# Exploring a minibinder for a PRC-barrel protein

The target is a PRC-barrel domain-containing protein from Methanobrevibacter.

Target sequence: MENTVAKPNTHRREEKLWSEIKSYQVATNNARILGVLDELIINEKTGKIVDIAVKVEAGRNIHVKGAKRRGDLLLIPFTKIEKVGEFIIVTE

Starting binder: SSERDRAEAIMFMYGLVNEPEFVKVLDENGNIRPLSEEVRQRLIEMALEKYGEDWRKYFEAQQ

Predicted complex (target, then binder):
């Protein structure tokens, strides 16, 4: 049975923003696709975003300076983000 | 730059407000931990001081 989950329309803005952010693909400024945004890491004391965590494709070479691998996630310093549009673009 | 500031406001507030599982925190000892509700509320207060009450406009510009 194919049913669309019916939700009250009172939450449409939050769902739209969440869907836009969490579904973003991450690529480099040299057009290399890295993966999909999975988590944000925020410094508890300063309130600054430290890293974005990207779920990366297996077997890809990682050419982002300062990035660190944690399991299937690649932690990329937030200062590497150049643009957020159709893709999140990070500087290699 | 204004693009990175906008991106930070969007990602920060969206995650803290709508999806706490999307957000992890780095504590003073360098450990990455889940976002507790107490910490989440404190971080939202800090972000409101930093971005002001205008932070919602970053989400509304898509209409």
């Amino acid at each position: 049975m194919e049913n669309t989950v019916a939700k009250p329309n009172t939450h449409r803005r939050e769902e739209k923003l969440w869907s836009e952010i969490k579904s973003y693909q991450v690529a480099t400024n040299n057009a290399r696709i890295l993966g999909v945004l999975d988590e944000l890491i925020i410094n508890e004391k300063t309130g600054k975003i430290v890293d974005i965590a990207v779920k990366v494709e297996a077997g890809r070479n990682i050419h982002v300076k300062g990035a660190k691998r944690r399991g299937d996630l690649l932690l990329i310093p937030f200062t590497k983000i150049e643009k957020v549009g159709e893709f999140i673009i990070v500087t290699e | 730059s204004s693009e990175r500031d906008r991106a930070e406001a969007i990602m920060f507030m969206y995650g803290l407000v709508n999806e706490p599982e999307f957000v992890k925190v780095l504590d003073e000892n360098g450990n990455i931990r889940p976002l507790s509700e107490e910490v989440r509320q404190r971080l939202i207060e800090m972000a409101l001081e930093k971005y002001g009450e205008d932070w919602r406009k970053y989400f509304e510009a898509q209409q």

All structures and binding effects described here are computed predictions; none is measured.

## 1. Gln63Lys

The binder's last residue, Gln63, makes no lasting target contact. Would you expect Gln63Lys to weaken or strengthen the binder's grip?

Result: Neither; the predicted grip is essentially unchanged. Lysine also finds no steady partner, which probably explains why its charge adds nothing. The starting binder remains the parent, the best design so far, from which each candidate is made and against which it is judged.

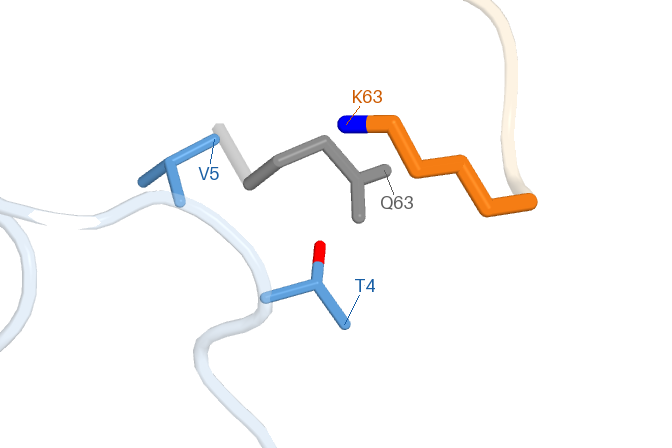
Gln63Lys with target Thr4 and Val5, the old binder overlaid on the new pose (old side chain gray, new orange, target residues blue). These views use one predicted model apiece and draw its polar contacts as dashes; the text goes by what most predictions agree on, which may be fewer bonds.

## 2. Glu19Thr

Binder Glu19, in a loop, grazes target Trp18 and Lys22. How would you categorise Glu19Thr: affinity-enhancing, affinity-reducing or affinity-neutral?

Result: Affinity-neutral in the prediction. Threonine makes no steady contact, suggesting that glutamate's glancing ones are worth little. The parent stays.

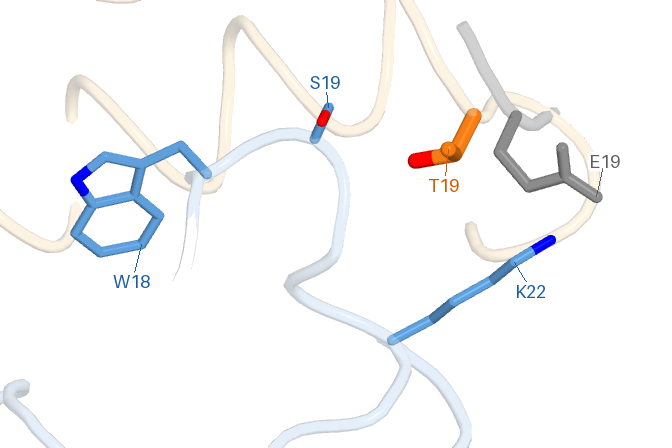
Glu19Thr with target Trp18, Ser19 and Lys22.

## 3. Lys24Arg

On the binder's first strand, Lys24 forms a salt bridge with target Glu39 and backbone hydrogen bonds with target Leu40 and Ile42. What does Lys24Arg do to affinity?

Result: It leaves predicted affinity about the same. Arginine preserves the bridge and backbone pairing, though it lies near the like-charged target Arg70. Either positive side chain seems to serve, and the parent keeps lysine.

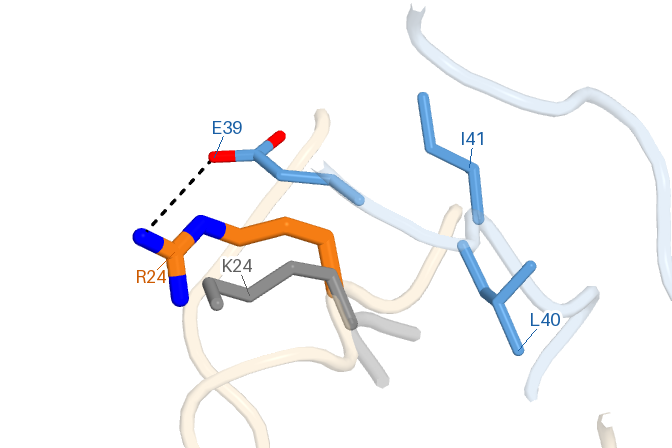
Lys24Arg with target Glu39, Leu40 and Ile41.

## 4. Glu60Asn

Glu60, in the binder's third helix, has no regular partner on the target. Does Glu60Asn improve, impair or maintain binding?

Result: It is predicted to maintain binding. Asparagine is equally unengaged, so removing the charge presumably costs little. The mutation is not kept.

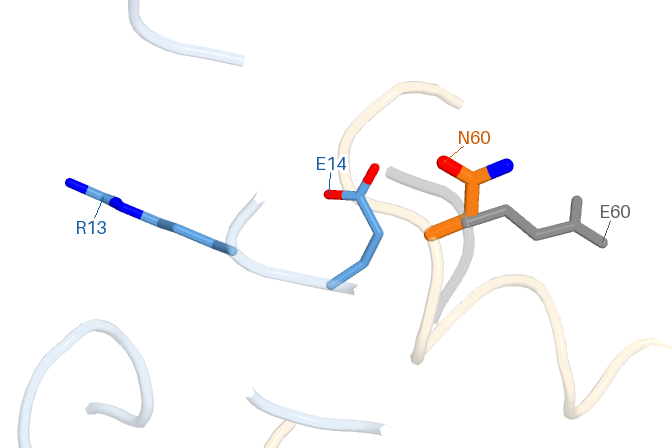
Glu60Asn with target Arg13 and Glu14.

## 5. Met11Gln

Met11, in the binder's first helix, rests against target Leu40 and Ile88. Does Met11Gln loosen or tighten the grip?

Result: It greatly loosens the predicted grip. The binder shifts, Gln11 meets target Glu14, and binder Ala7 and Glu8 lose packing against the target. A polar amide is probably a poor substitute for methionine on this hydrophobic patch. Met11 stays.

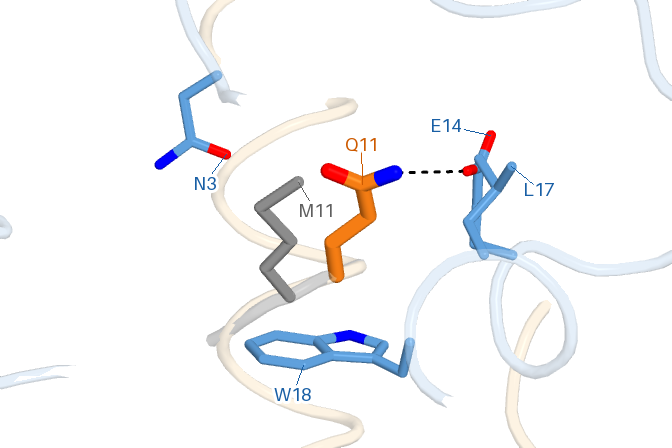
Met11Gln with target Glu14, Leu17 and Trp18, the old binder overlaid on the new pose.

## 6. Ile10Val

In the same helix, binder Ile10 just brushes target Ile21. Is Ile10Val affinity-enhancing, affinity-reducing or affinity-neutral?

Result: Affinity-neutral, as modelled. Val10 and binder Phe59 now touch target Trp18, while binder Phe22 leaves target Ile21. These changes may offset each other, and the parent stands.

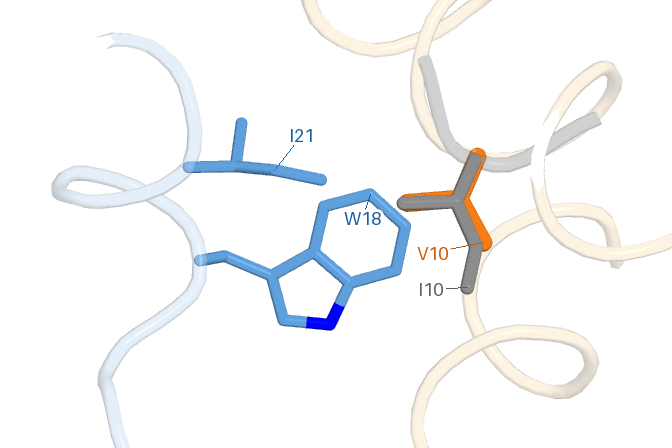
Ile10Val with target Trp18 and Ile21.

## 7. Gln62Glu

Gln62, in the binder's third helix, scarcely reaches target Leu17. What happens to affinity with Gln62Glu?

Result: Predicted affinity hardly moves. Glutamate gains a salt bridge with target Arg13, but such pairs often barely repay the cost of shedding water, which may apply here. Glutamine is retained.

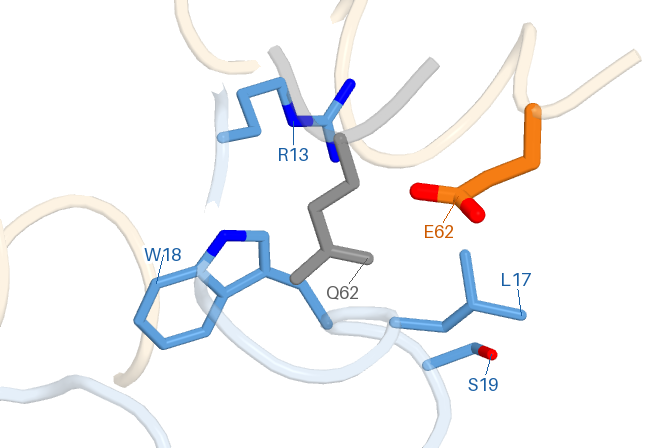
Gln62Glu with target Arg13 and Leu17, the old binder overlaid on the new pose.

## 8. Phe22Lys

Binder Phe22, in a loop, lies against target Ile21, Lys22 and the stretch from Leu37 to Leu40, pairing its backbone with that of Leu40. Would you estimate that Phe22Lys improves, impairs or maintains binding?

Result: It improves predicted binding, and this candidate becomes the parent. The new lysine keeps the backbone bond and packs against target Asp38. Binder Glu8 gains a hydrogen bond to the backbone of target Ile49, and binder Ala7 and Tyr14 reach target Lys83 and Tyr24, respectively, though some other packing is lost. A positive charge may suit the acidic target Asp38 and Glu39, even without a modelled salt bridge.

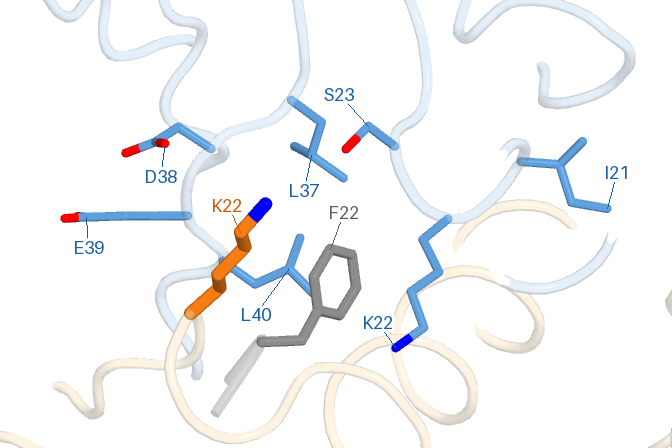
Phe22Lys with target Ile21, Lys22, Leu37, Asp38, Glu39 and Leu40.

## 9. Leu26Asn

Leu26, on the binder's first strand, contacts target Val50 and makes backbone hydrogen bonds with target Ile42 and Glu44. Will Leu26Asn weaken or strengthen the hold?

Result: It weakens the predicted hold. Asparagine retains the backbone bonds but loses target Val50, suggesting that hydrophobic packing adds something beyond strand pairing. Leucine stays.

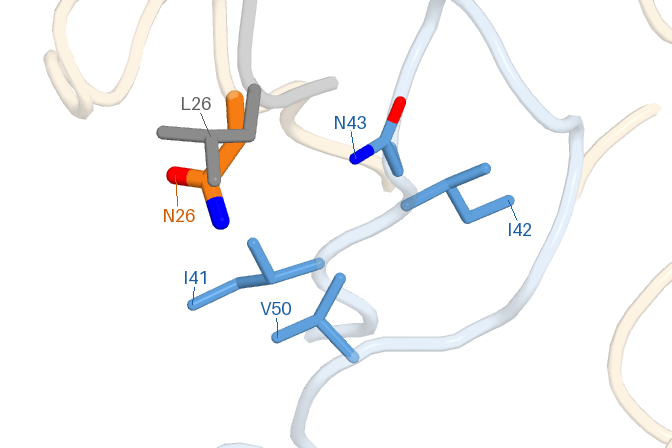
Leu26Asn with target Ile41, Ile42, Asn43 and Val50.

## 10. Asn18Tyr

Asn18, in the binder's first helix, leans on target Trp18. Should we class Asn18Tyr as enhancing, reducing or neutral for affinity?

Result: Neutral, by prediction. Tyrosine keeps that contact and adds target Glu15; the contacts do not explain why this brings no gain. The parent is unchanged.

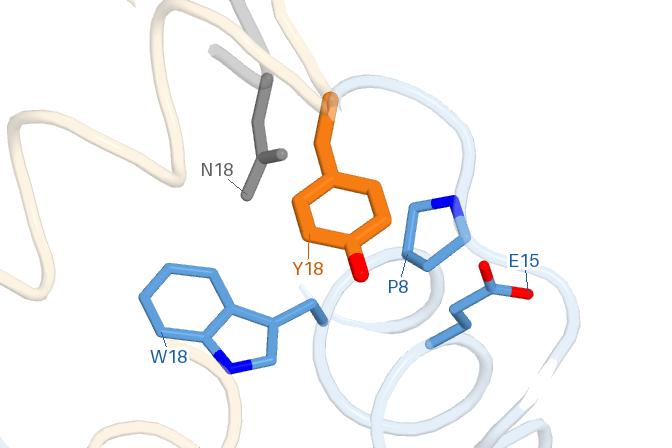
Asn18Tyr with target Pro8, Glu15 and Trp18.

## 11. Glu3Asp

Early in the first helix, binder Glu3 skims target Glu82 and Lys83. How does Glu3Asp affect affinity?

Result: Computed affinity stays about level. The shorter acid only grazes target Glu82, so the position is probably too peripheral for length to matter. Glutamate remains.

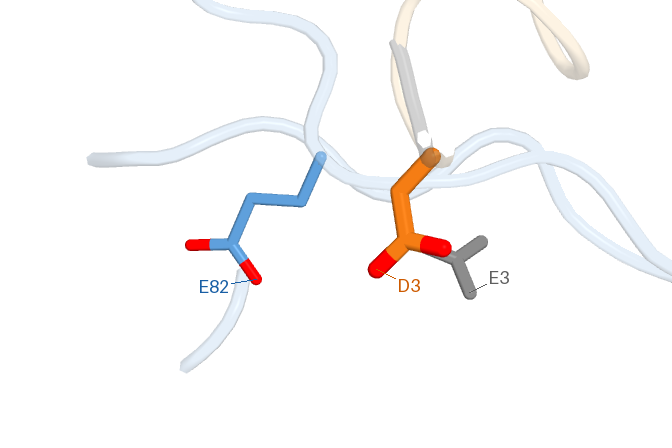
Glu3Asp with target Glu82, the old binder overlaid on the new pose.

## 12. Glu8Lys

Glu8, in the binder's first helix, packs against target Ile49 and Phe78 and hydrogen-bonds to the Ile49 backbone. Is Glu8Lys likely to improve, impair or maintain binding?

Result: It severely impairs predicted binding and is discarded. Lysine keeps the packing but loses the hydrogen bond. The binder shifts, and its Arg4 loses a bond to the backbone of target Thr79, although salt bridges form elsewhere. One plausible cause is that lysine cannot accept a backbone amide's hydrogen bond as glutamate can.

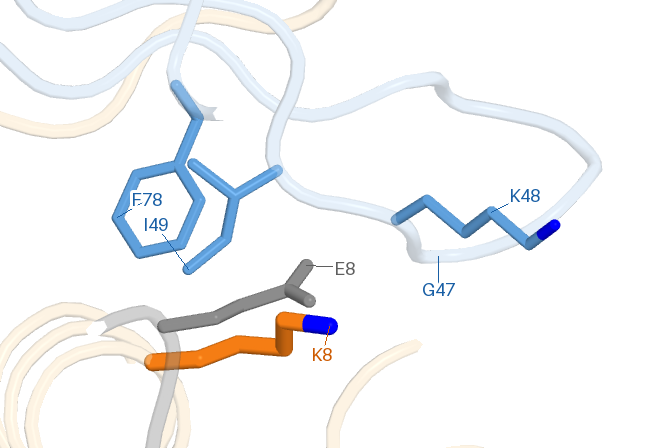
Glu8Lys with target Gly47, Lys48, Ile49 and Phe78.

## 13. Val25Ala

Val25, on the binder's first strand, sits against target Glu44. Is the grip weaker or stronger with Val25Ala?

Result: Weaker, in the prediction. Alanine still touches target Glu44, but binder Leu26 loses its backbone bond to that residue. Branched valine favors strand geometry and may steady the pairing, and the parent keeps it.

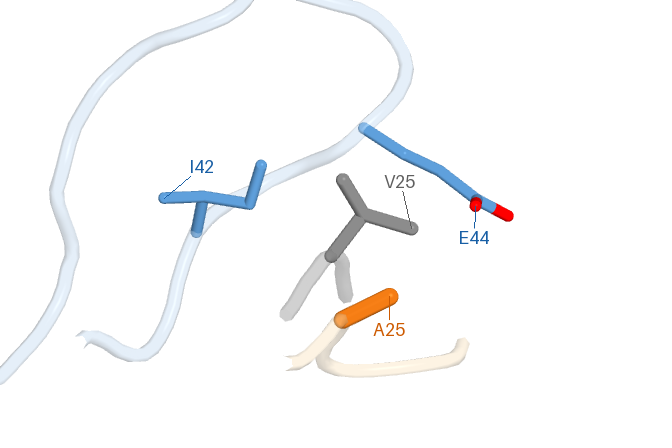
Val25Ala with target Ile42 and Glu44.

## 14. Gly15Phe

Gly15, in the binder's first helix, makes only faint contact with target Leu40. Which label fits Gly15Phe: affinity-enhancing, affinity-reducing or affinity-neutral?

Result: Affinity-enhancing, as computed, so this candidate becomes the parent. The ring nestles against target Tyr24, Leu37 and Leu40, probably filling hydrophobic space that glycine leaves empty. The pose shifts, with binder Arg6 forming a salt bridge to target Glu20 and binder Ile10 meeting target Glu20 and Ile21.

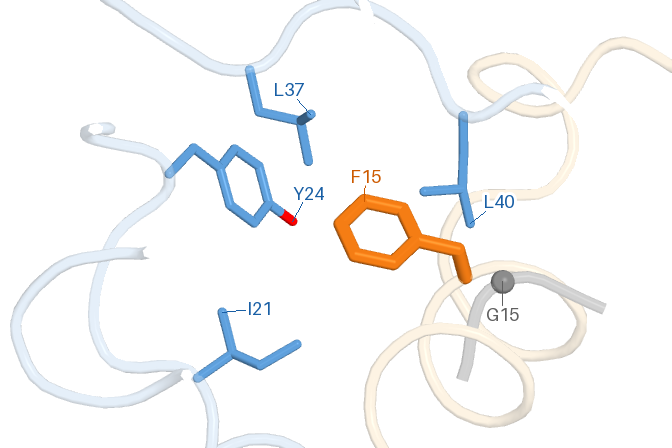
Gly15Phe with target Ile21, Tyr24, Leu37 and Leu40.

## 15. Arg4Glu

Arg4, in the binder's first helix, lies along target Phe78 and Thr79 and hydrogen-bonds to the latter's backbone. What does the charge reversal Arg4Glu do to affinity?

Result: It leaves modelled affinity much as it is. Glu4 merely brushes target Ile81 and Glu82, and binder Glu8 loses its hydrogen bond to target Ile49. New packing farther along the helix, against target Lys16, Leu17 and Ser19, may compensate. Arginine stays.

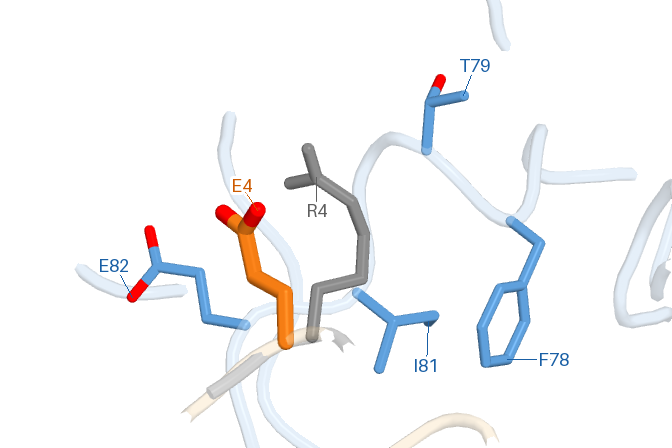
Arg4Glu with target Phe78, Thr79, Ile81 and Glu82.

## 16. Glu8Ile

In the parent's first helix, Glu8 still touches target Ile49 and Phe78 and bonds to the Ile49 backbone. Do you expect Glu8Ile to improve, impair or maintain binding?

Result: It impairs predicted binding and is not kept. Isoleucine meets target Phe78 and Val84 but cannot make the hydrogen bond; the pose shifts, and binder Arg4 loses its contacts. Together with Glu8Lys, this suggests that glutamate helps position the helix. The bond alone is unlikely to explain everything, since Arg4Glu loses it with no clear predicted cost.

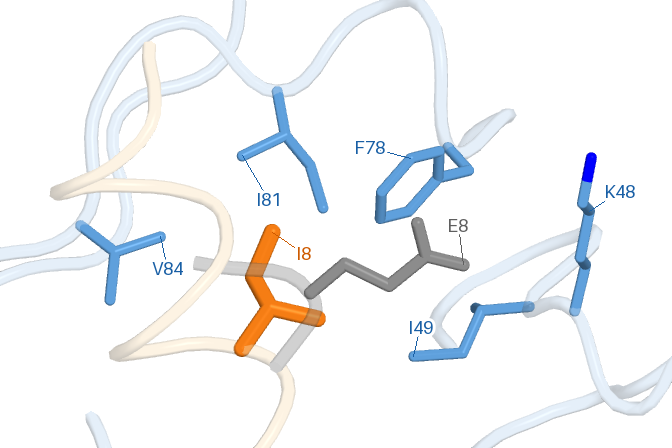
Glu8Ile with target Ile49, Phe78 and Val84.

## The final design and its lessons

The best design carries Phe22Lys and Gly15Phe. It is predicted to bind far better than the start, through a confidently modelled interface.

Final binder: SSERDRAEAIMFMYFLVNEPEKVKVLDENGNIRPLSEEVRQRLIEMALEKYGEDWRKYFEAQQ

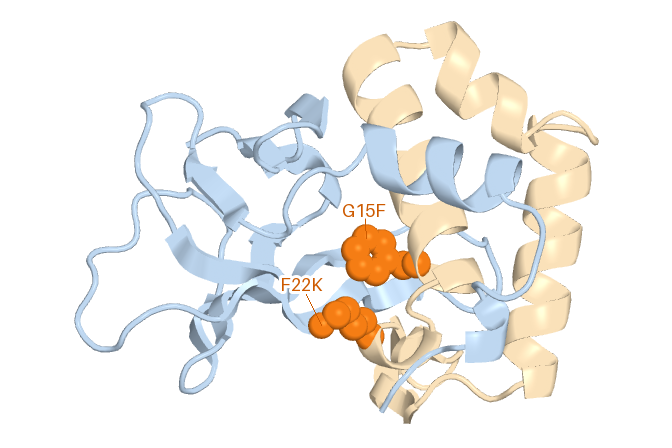
The final complex, target pale blue and binder pale orange, with the Gly15Phe and Phe22Lys side chains as orange spheres.

What does this target want? In the binder's first helix, the predictions favor hydrophobic side chains: Phe15 against target Tyr24, Leu37 and Leu40, and Met11, now against target Phe78 and Val84. Binder Phe12 also packs at the interface but is untested. At binder position 8, they favor glutamate, which can accept a hydrogen bond from the target backbone.

Around the binder's first strand, they favor backbone pairing with target Leu40, Ile42 and Glu44, supported by lysine over phenylalanine at binder position 22, a positive side chain at 24, branched valine at 25 and hydrophobic leucine at 26.

Mutations near the binder's ends bring little predicted change. The predictions argue against polar amides at binder positions 11 and 26, alanine at 25, and lysine or isoleucine at 8.